# Mutating an antibody Fv against an Actinomycetes Dabb family protein

Target, a Dabb family protein from Actinomycetes: MSIRHIVLFKFRSGVTWADPRVAEAARMSKSHGQHIDEIQEWWAGPDVYRRDNSYDFAVMGLFADHDALSRYQAHPHHQKGTVLWRELATWIVLDLDEERARQETS

Starting Fv (heavy chain H: and light chain L:, each numbered sequentially; target residues take no prefix): VH: QVQLVQSGSELKKPGASVKVSCKASEYIFKDAIMNWVKQAPGQGFEWMGWILTFSGRTTYAQGFTGRFVFSLDTSVSTAYLQISSLKAEDTATYYCANFDTSKKTYWGQGTTVTVSS VL: DVVMTQTPPSLPVNPGEPASISCRSSQSFGNPYAKLYLHWYLQKPGQSPQLLIYKVSNRASGVPDRFSGSGSGTDFTLKISWVEAEDVGVYFCSQEHGVTTTFGGGTKLEIK

Predicted complex (target, then binder):
């Protein structure tokens, strides 16, 4: 069962894109896609619509199964990314069944 | 095909400084975590720490937090290890290495620093 | 903090014989997937290290299937089903954990 992994980041109070640590963390997150073998698809970028309830940055990945996602979470490249984000943002996660979601929408 | 090319070996006196360079291809360098590793003669490896090539953020291993400085020149895709106040125990081969994808690793050819005692 | 203890430090073998090298971590990891980032390298005489086994048991590209890795918890093993002359060199494990990397002390494999 393929897993679509979605993470939304919300900057902590006082943190903005003007902070060079934010650009560093975002770039590290974006680079996971070329450094972590478990990632089959990888997207990362800022929110551009900017609603009152908008988050600030997101990543989205595709993983072959639960074990692949678990290996990604423990991966040293990912853990270095988590360290960079920890003081800058909080985040929420959604992991869904890619195949089941596709069937329901096509 | 060598992906990381280091500067040549050096003979130094105690108390001097040395700067080892590690040139990467632009593709490898732009989003790399560049590690430095020490191998004393006839011995195993000691991890010295890493530098993020896109920001210059460093992490130093315990025991390498003083006289050892990692730096970059991004215009030439090059990372540096500088060792100041050289001691006899700094005699070693120093490697730069990229471990970013667990599945593939890239190691420089090594730079031997000899501190005469 | 974490120490990788590698045994034996020296391993003389005849060609065609099996060989086995052990690495032990001084601490167990709480996350079961964190232990997976243990790798094995070979440094042939005068060369840079080359990756043999990544993530405990996966052979790197071009590595013969006579090399295998296994392990769990704190104990990890590299096995060579039969030793060939080109296998001479120093073998070592490494483990990546969090933001740090730790190396084993190395095993010098020699042909008798």

All structures and binding outcomes here were predicted by computer, not measured.

## Candidate 1: L:p.Asn31Pro + L:p.Tyr37Leu

Introducing L:p.Asn31Pro + L:p.Tyr37Leu into the starting design sharply lowered its predicted affinity. In CDR-L1, L:Asn31 had only grazed Ala74, whereas L:Tyr37 had hydrogen-bonded to the Arg71 backbone and rested against Ala74, His75 and Pro76. Leucine has neither the hydroxyl nor the flat ring, and proline restricts the backbone. No reliable complex emerged, and the starting design remained the running best.

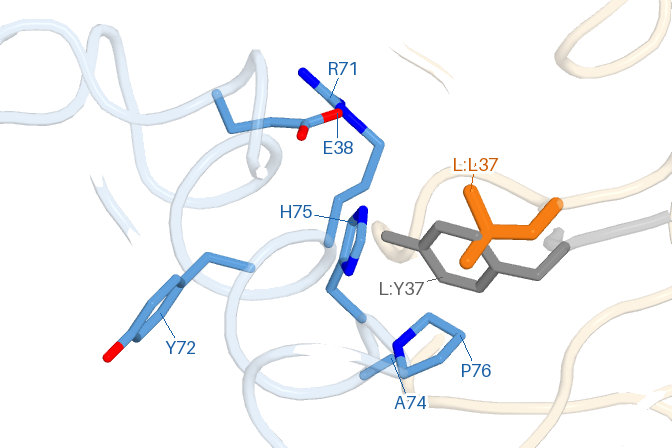
L:p.Tyr37Leu near Arg71, Ala74, His75 and Pro76, with the old side chain gray, the new one orange and target residues blue. Only one of the repeated predictions is pictured each time, with dashes for its possible hydrogen bonds; only those that persist from model to model count as bonds in the text.

## Candidate 2: H:p.Asp100Glu + L:p.Tyr33Trp + L:p.Tyr37Arg + L:p.Gly98Leu

In this binder, H:p.Asp100Glu + L:p.Tyr33Trp + L:p.Tyr37Arg + L:p.Gly98Leu greatly reduced predicted binding. H:Asp100 had touched His77, L:Tyr33 had hydrogen-bonded to Asp67, and the L:Gly98 backbone had bonded to Gln79. Arginine at L:37 also meant a positive charge where a ring had met Arg71. With no dependable pose, the cause could not be singled out.

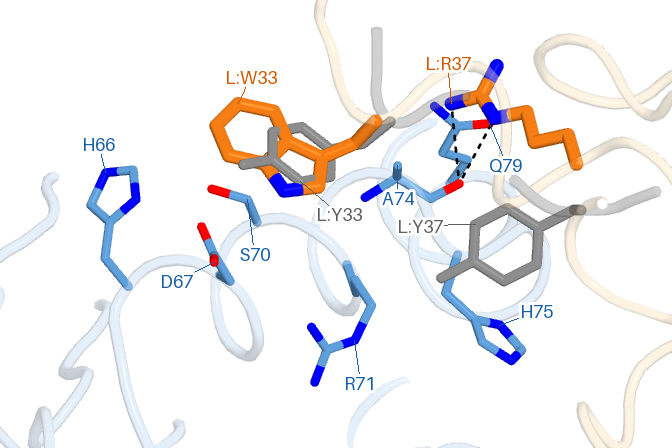
L:p.Tyr33Trp and L:p.Tyr37Arg near Asp67, Ser70, Arg71, Ala74 and His75.

## Candidate 3: H:p.Ile33Leu + L:p.Tyr33Phe

H:p.Ile33Leu + L:p.Tyr33Phe was expected to weaken binding. In CDR-H1, H:Ile33 had reached both Met28 and Lys80, but leucine met only Lys80. L:Phe33 lay against Asp67, Ser70 and Arg71, yet without a hydroxyl it could not hydrogen-bond to Asp67. Either change might have been responsible.

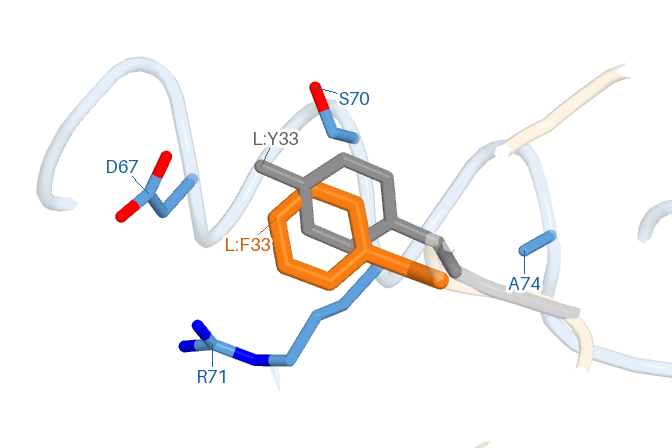
L:p.Tyr33Phe beside Asp67, Ser70 and Arg71.

## Candidate 4: H:p.Ile33Leu + L:p.Tyr33Gln

Introducing H:p.Ile33Leu + L:p.Tyr33Gln lowered predicted affinity. L:Gln33 kept contact with Ser70 and Arg71 but, although polar, did not recover the Asp67 bond. H:Leu33 again missed Met28, and H:Thr101 came away from His35. Since this candidate shared its leucine with the previous one, the two positions remained entangled.

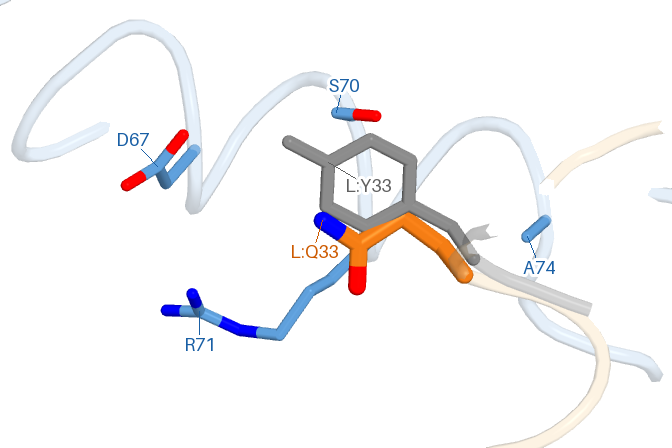
L:p.Tyr33Gln with Asp67, Ser70 and Arg71.

## Candidate 5: H:p.Ser55Tyr + H:p.Asp100Tyr

In this binder, H:p.Ser55Tyr + H:p.Asp100Tyr reduced modelled binding. In CDR-H2, H:Ser55 had hydrogen-bonded to Glu24. Tyrosine leaned on Ala23 and Glu24, and the loop formed backbone hydrogen bonds with Glu24, but the H:Arg57 salt bridge to that residue disappeared. In CDR-H3, H:Tyr100 lost His77 and found no lasting partner. The new contacts apparently failed to offset these losses.

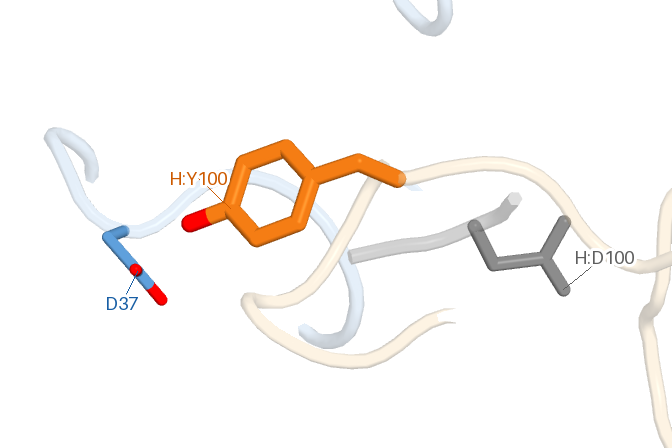
H:p.Asp100Tyr and Asp37, with the old binder superimposed on the new pose.

## Candidate 6: H:p.Asp100Ile + L:p.Val99Ile

H:p.Asp100Ile + L:p.Val99Ile was expected to leave binding about as it was. H:Ile100 still touched His77, suggesting that this contact needed no negative charge. In CDR-L3, L:Ile99 sat against Lys80 and Val83 just as valine had, a conservative hydrophobic exchange. H:Ser102 gained a hydrogen bond to Asp37, but neither mutation was carried forward.

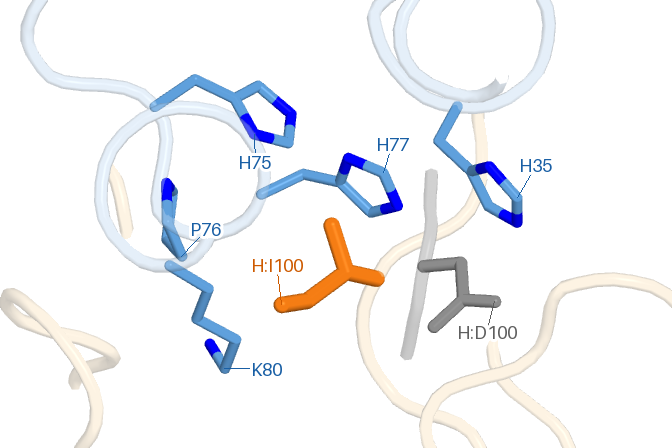
H:p.Asp100Ile near His35, His77 and Lys80.

## Candidate 7: H:p.Thr101Ile + L:p.Asn31Arg

Introducing H:p.Thr101Ile + L:p.Asn31Arg kept predicted affinity roughly level. H:Ile101 gave up threonine's contact with His35, while the longer L:Arg31 settled against Ala74. H:Ile33 also lost Met28. These contacts were either minor or balanced one another, and the running best stayed unchanged.

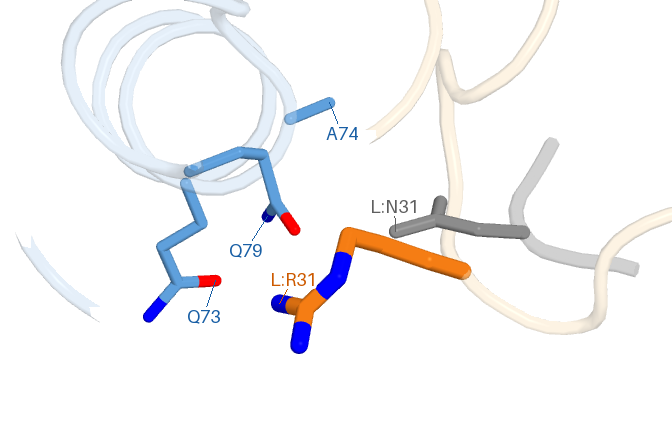
L:p.Asn31Arg beside Gln73, Ala74 and Gln79.

## Candidate 8: L:p.Tyr37Leu + L:p.Val99Trp

In this binder, L:p.Tyr37Leu + L:p.Val99Trp severely reduced predicted binding, leaving no credible pose. Leucine again removed the ring from Ala74, His75 and Pro76. Tryptophan may also have been too bulky for valine's place against Lys80 and Val83.

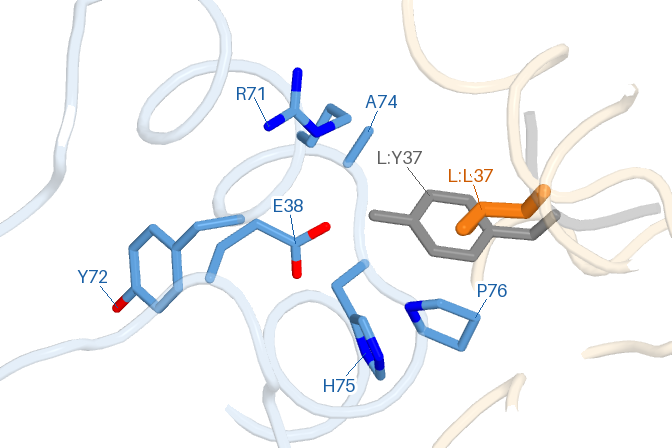
L:p.Tyr37Leu with Arg71, Ala74, His75 and Pro76.

## Candidate 9: H:p.Lys103Glu + L:p.Tyr37Phe

H:p.Lys103Glu + L:p.Tyr37Phe was expected to make little difference to binding, and was not kept. H:Lys103 had rested on Asp37, which the like-charged glutamate only brushed. L:Phe37 lost the bond to the Arg71 backbone but preserved the packing on Ala74, His75 and Pro76. Set beside the leucine and arginine candidates, this suggested that the ring mattered more than its hydroxyl.

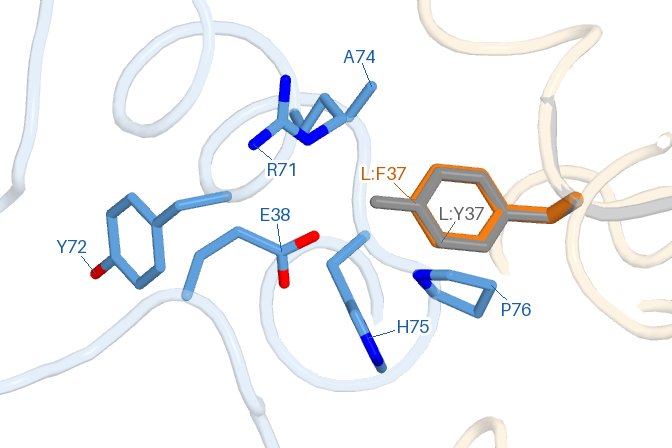
L:p.Tyr37Phe near Arg71, Ala74, His75 and Pro76.

## Candidate 10: L:p.Tyr33Trp + L:p.Val99Asp

Introducing L:p.Tyr33Trp + L:p.Val99Asp lowered computed affinity. L:Trp33 covered Asp67, Ser70 and Arg71 without tyrosine's hydrogen bond. L:Asp99 hardly reached Lys80 or Val83, so its charge bought no salt bridge, plausibly because this spot suited a hydrophobic group. Elsewhere, H:Ser102 bonded to the His35 backbone while H:Thr101 left that residue.

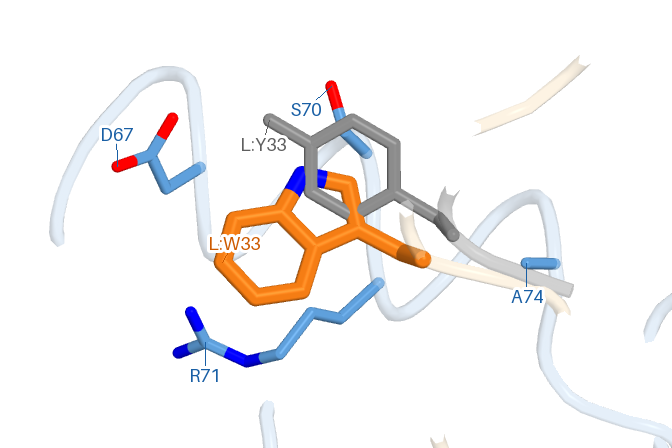
L:p.Tyr33Trp beside Asp67, Ser70 and Arg71.

## Candidate 11: H:p.Lys30Ser + H:p.Trp50Glu + H:p.Arg57Ala + L:p.Tyr37Arg

In this binder, H:p.Lys30Ser + H:p.Trp50Glu + H:p.Arg57Ala + L:p.Tyr37Arg cut predicted binding drastically. H:Lys30 had bonded to Arg27 through its backbone, which serine could in principle also do. The other mutations removed the tryptophan against Lys80, the arginine that paired with Glu24 and touched Leu84, and the L:37 ring. No trustworthy pose remained to separate their effects.

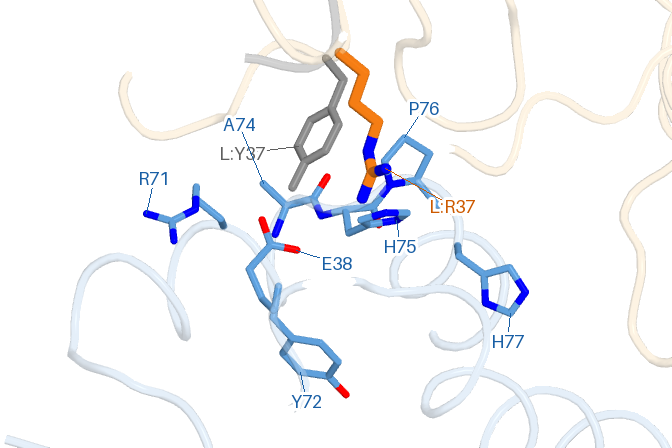
L:p.Tyr37Arg superimposed on the earlier design's pose, near Arg71, Ala74, His75 and Pro76.

## Candidate 12: H:p.Phe54Tyr + H:p.Ser102Gln + L:p.Tyr33Arg + L:p.Tyr37Arg

H:p.Phe54Tyr + H:p.Ser102Gln + L:p.Tyr33Arg + L:p.Tyr37Arg was expected to weaken binding greatly. H:Phe54 had lain across Glu24, Arg27 and Met28, while H:Ser102 had just skimmed His75. Both light-chain tyrosines had contacted Arg71, so arginines there may have been repelled, though the pose was too uncertain to tell.

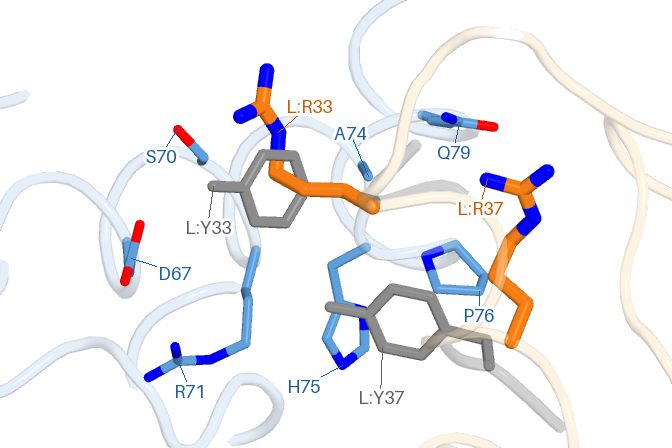
L:p.Tyr37Arg and L:p.Tyr33Arg overlaid on the earlier design's pose, with Asp67, Arg71, Ala74 and Pro76.

## Candidate 13: H:p.Ile33Phe + L:p.Tyr37Ile

Introducing H:p.Ile33Phe + L:p.Tyr37Ile lowered predicted affinity steeply, and the Fv could not be placed reliably. Phenylalanine added bulk where H:Ile33 had met Met28 and Lys80. Isoleucine at L:37, like leucine, was hydrophobic but not flat, and may have been a poor substitute against Ala74, His75 and Pro76.

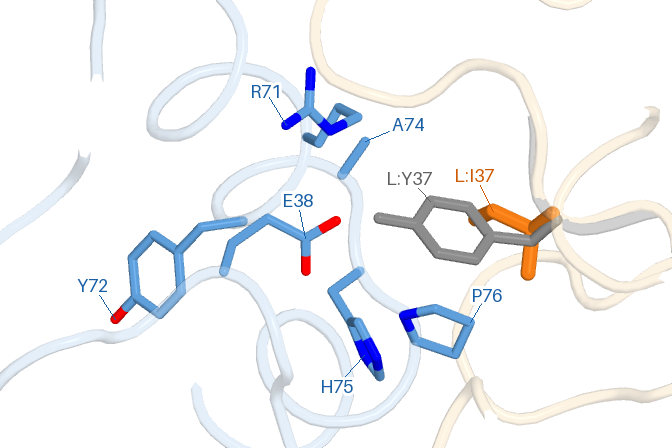
L:p.Tyr37Ile placed on the earlier design's pose, near Arg71, Ala74, His75 and Pro76.

## Candidate 14: L:p.Gly30Pro + L:p.Pro32Lys

In this binder, L:p.Gly30Pro + L:p.Pro32Lys boosted predicted binding, and the candidate became the running best. Neither CDR-L1 position held a lasting target contact before or after, so contacts did not explain the gain. Swapping a flexible glycine for proline, and releasing the proline nearby, may have favored a loop shape that presented L:Tyr33 and L:Tyr37 well.

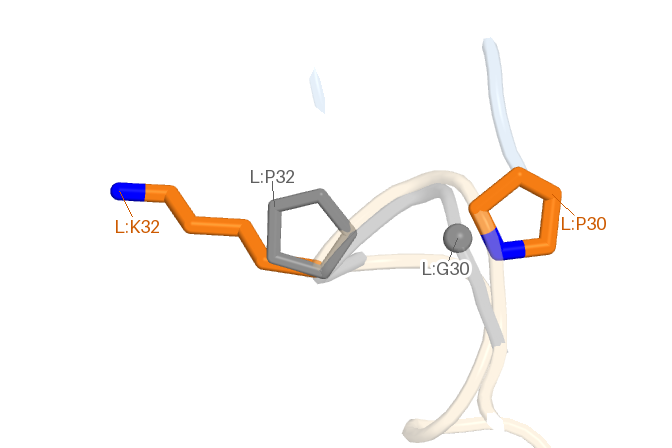
L:p.Gly30Pro and L:p.Pro32Lys, with no target residue near enough to draw.

## Candidate 15: H:p.Phe54Tyr + H:p.Thr101Val + L:p.Tyr33Arg + L:p.Tyr37Leu

H:p.Phe54Tyr + H:p.Thr101Val + L:p.Tyr33Arg + L:p.Tyr37Leu was expected to bind far more weakly than the new running best. H:Thr101 had only skirted Gln34, His35 and Asp37. Adding a hydroxyl to H:Phe54 may have mattered, but losing both light-chain rings fitted the earlier pattern. Again there was no convincing pose.

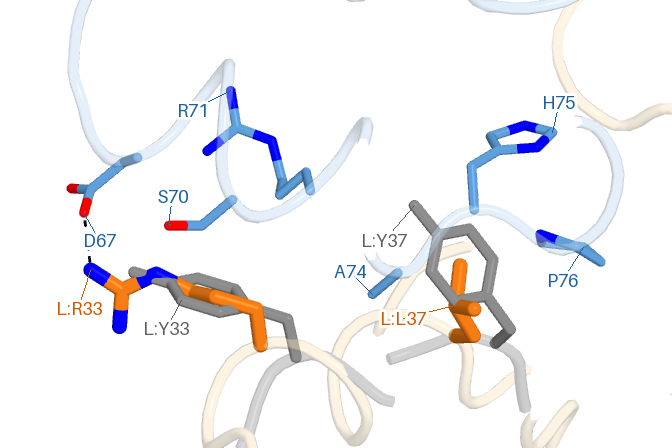
L:p.Tyr37Leu and L:p.Tyr33Arg near Asp67, Arg71, Ala74 and Pro76.

## Candidate 16: H:p.Ser102Asp + L:p.His97Tyr

Introducing H:p.Ser102Asp + L:p.His97Tyr raised predicted affinity, and both mutations joined the running best. Where serine had scarcely met His75, H:Asp102 pressed against it and formed a hydrogen bond, despite sitting near the like charges of Asp37 and Glu38. A carboxylate is a natural partner for histidine, making this a plausible source of the gain. L:97 had no stable target contact as either residue, but could have helped indirectly.

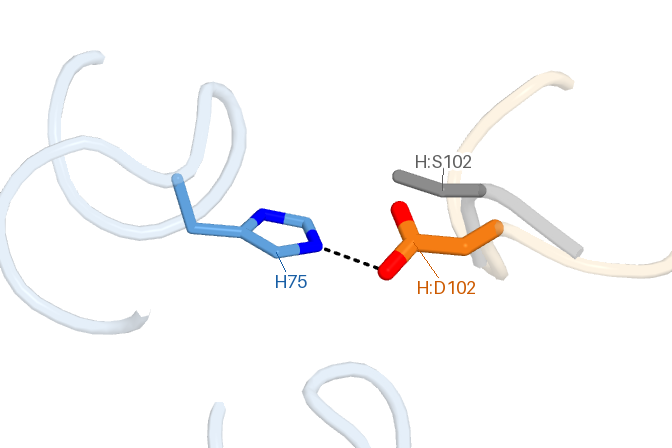
H:p.Ser102Asp beside His75.

## Candidate 17: H:p.Arg57Met + H:p.Asp102Asn + L:p.Lys55Tyr + L:p.Glu96Asp

In this binder, H:p.Arg57Met + H:p.Asp102Asn + L:p.Lys55Tyr + L:p.Glu96Asp greatly reduced modelled binding and gave no reliable pose. The mutations neutralized His75's new partner, shortened the side chain touching Pro76, and removed the charges pairing H:Arg57 with Glu24 and L:Lys55 with Glu38. Losing those salt bridges may have outweighed any relief from repulsion between H:Asp102 and the nearby acids, or between L:Lys55 and Arg71.

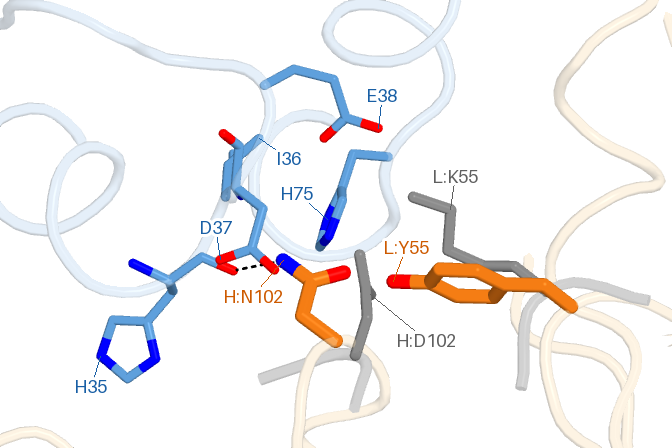
H:p.Asp102Asn and L:p.Lys55Tyr near Asp37, Glu38 and His75.

## Candidate 18: H:p.Ala32Ser + H:p.Asp100Pro + H:p.Thr105Arg + L:p.Lys35Ser

H:p.Ala32Ser + H:p.Asp100Pro + H:p.Thr105Arg + L:p.Lys35Ser was expected to improve binding, and all four were kept. Only H:100 engaged the target steadily: aspartate had lain against His35 and His77, whereas proline made a backbone hydrogen bond to His35. H:Asp31 also regained a backbone bond to His35, and H:Thr101 settled on Asp37. Packing was lost between H:Asp31 and Ser31, H:Ile33 and Met28, and H:Asp102 and His75. Proline may have steadied CDR-H3, but no candidate tested it alone.

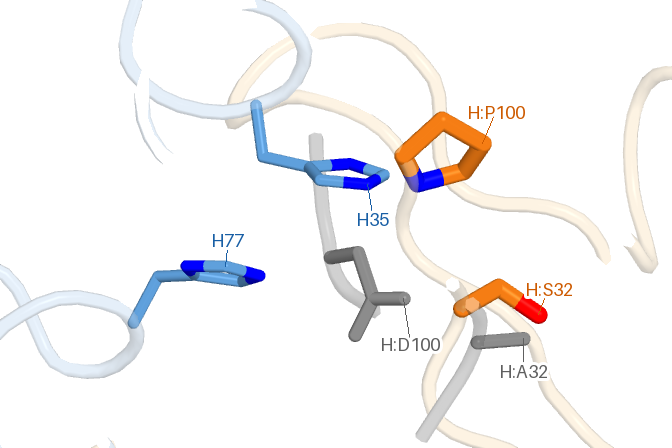
H:p.Asp100Pro and H:p.Ala32Ser with His35 and His77.

## The resulting design

Candidate 18 was the best overall, combining its mutations with those of candidates 14 and 16. It had a confidently modelled interface and far stronger predicted binding than the starting Fv.

Final sequence: VH: QVQLVQSGSELKKPGASVKVSCKASEYIFKDSIMNWVKQAPGQGFEWMGWILTFSGRTTYAQGFTGRFVFSLDTSVSTAYLQISSLKAEDTATYYCANFPTDKKRYWGQGTTVTVSS VL: DVVMTQTPPSLPVNPGEPASISCRSSQSFPNKYASLYLHWYLQKPGQSPQLLIYKVSNRASGVPDRFSGSGSGTDFTLKISWVEAEDVGVYFCSQEYGVTTTFGGGTKLEIK

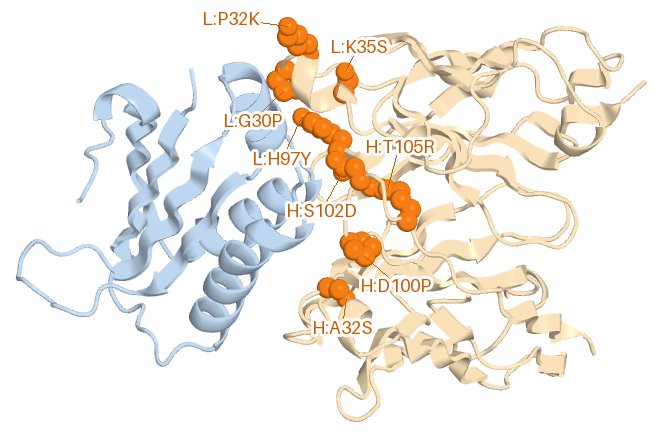
The final complex, with the target pale blue, the binder pale orange and side chains that differ from the start as orange spheres.

## What this target wants from a binder

The predictions favored an aromatic ring at L:37, against Ala74, His75 and Pro76. Tyrosine or phenylalanine served, while every candidate with leucine, isoleucine or arginine there fared far worse, though always alongside other mutations. At L:33 they favored tyrosine, probably because it both packed on Ser70 and Arg71 and hydrogen-bonded to Asp67. At L:99, valine or isoleucine suited Lys80 and Val83, while aspartate and tryptophan appeared only in poorer candidates.

The best model also retained H:Phe54 across Glu24, Arg27 and Met28, H:Ile33 and H:Trp50 against Lys80, and H:Ser55 bonded to Glu24. Salt bridges joined H:Asp31 to Arg27, H:Arg57 to Glu24 and L:Lys55 to Glu38. None of these positions was tested alone.

Predicted gains came with changes around that core: proline at H:100 bonding to His35 through its backbone, aspartate at H:102 facing His75, and loop residues that lacked steady target contacts. The predictions favored refining those surroundings, and disfavored stripping the CDR-L1 rings, putting arginines beside Arg71 or removing several charge pairs at once.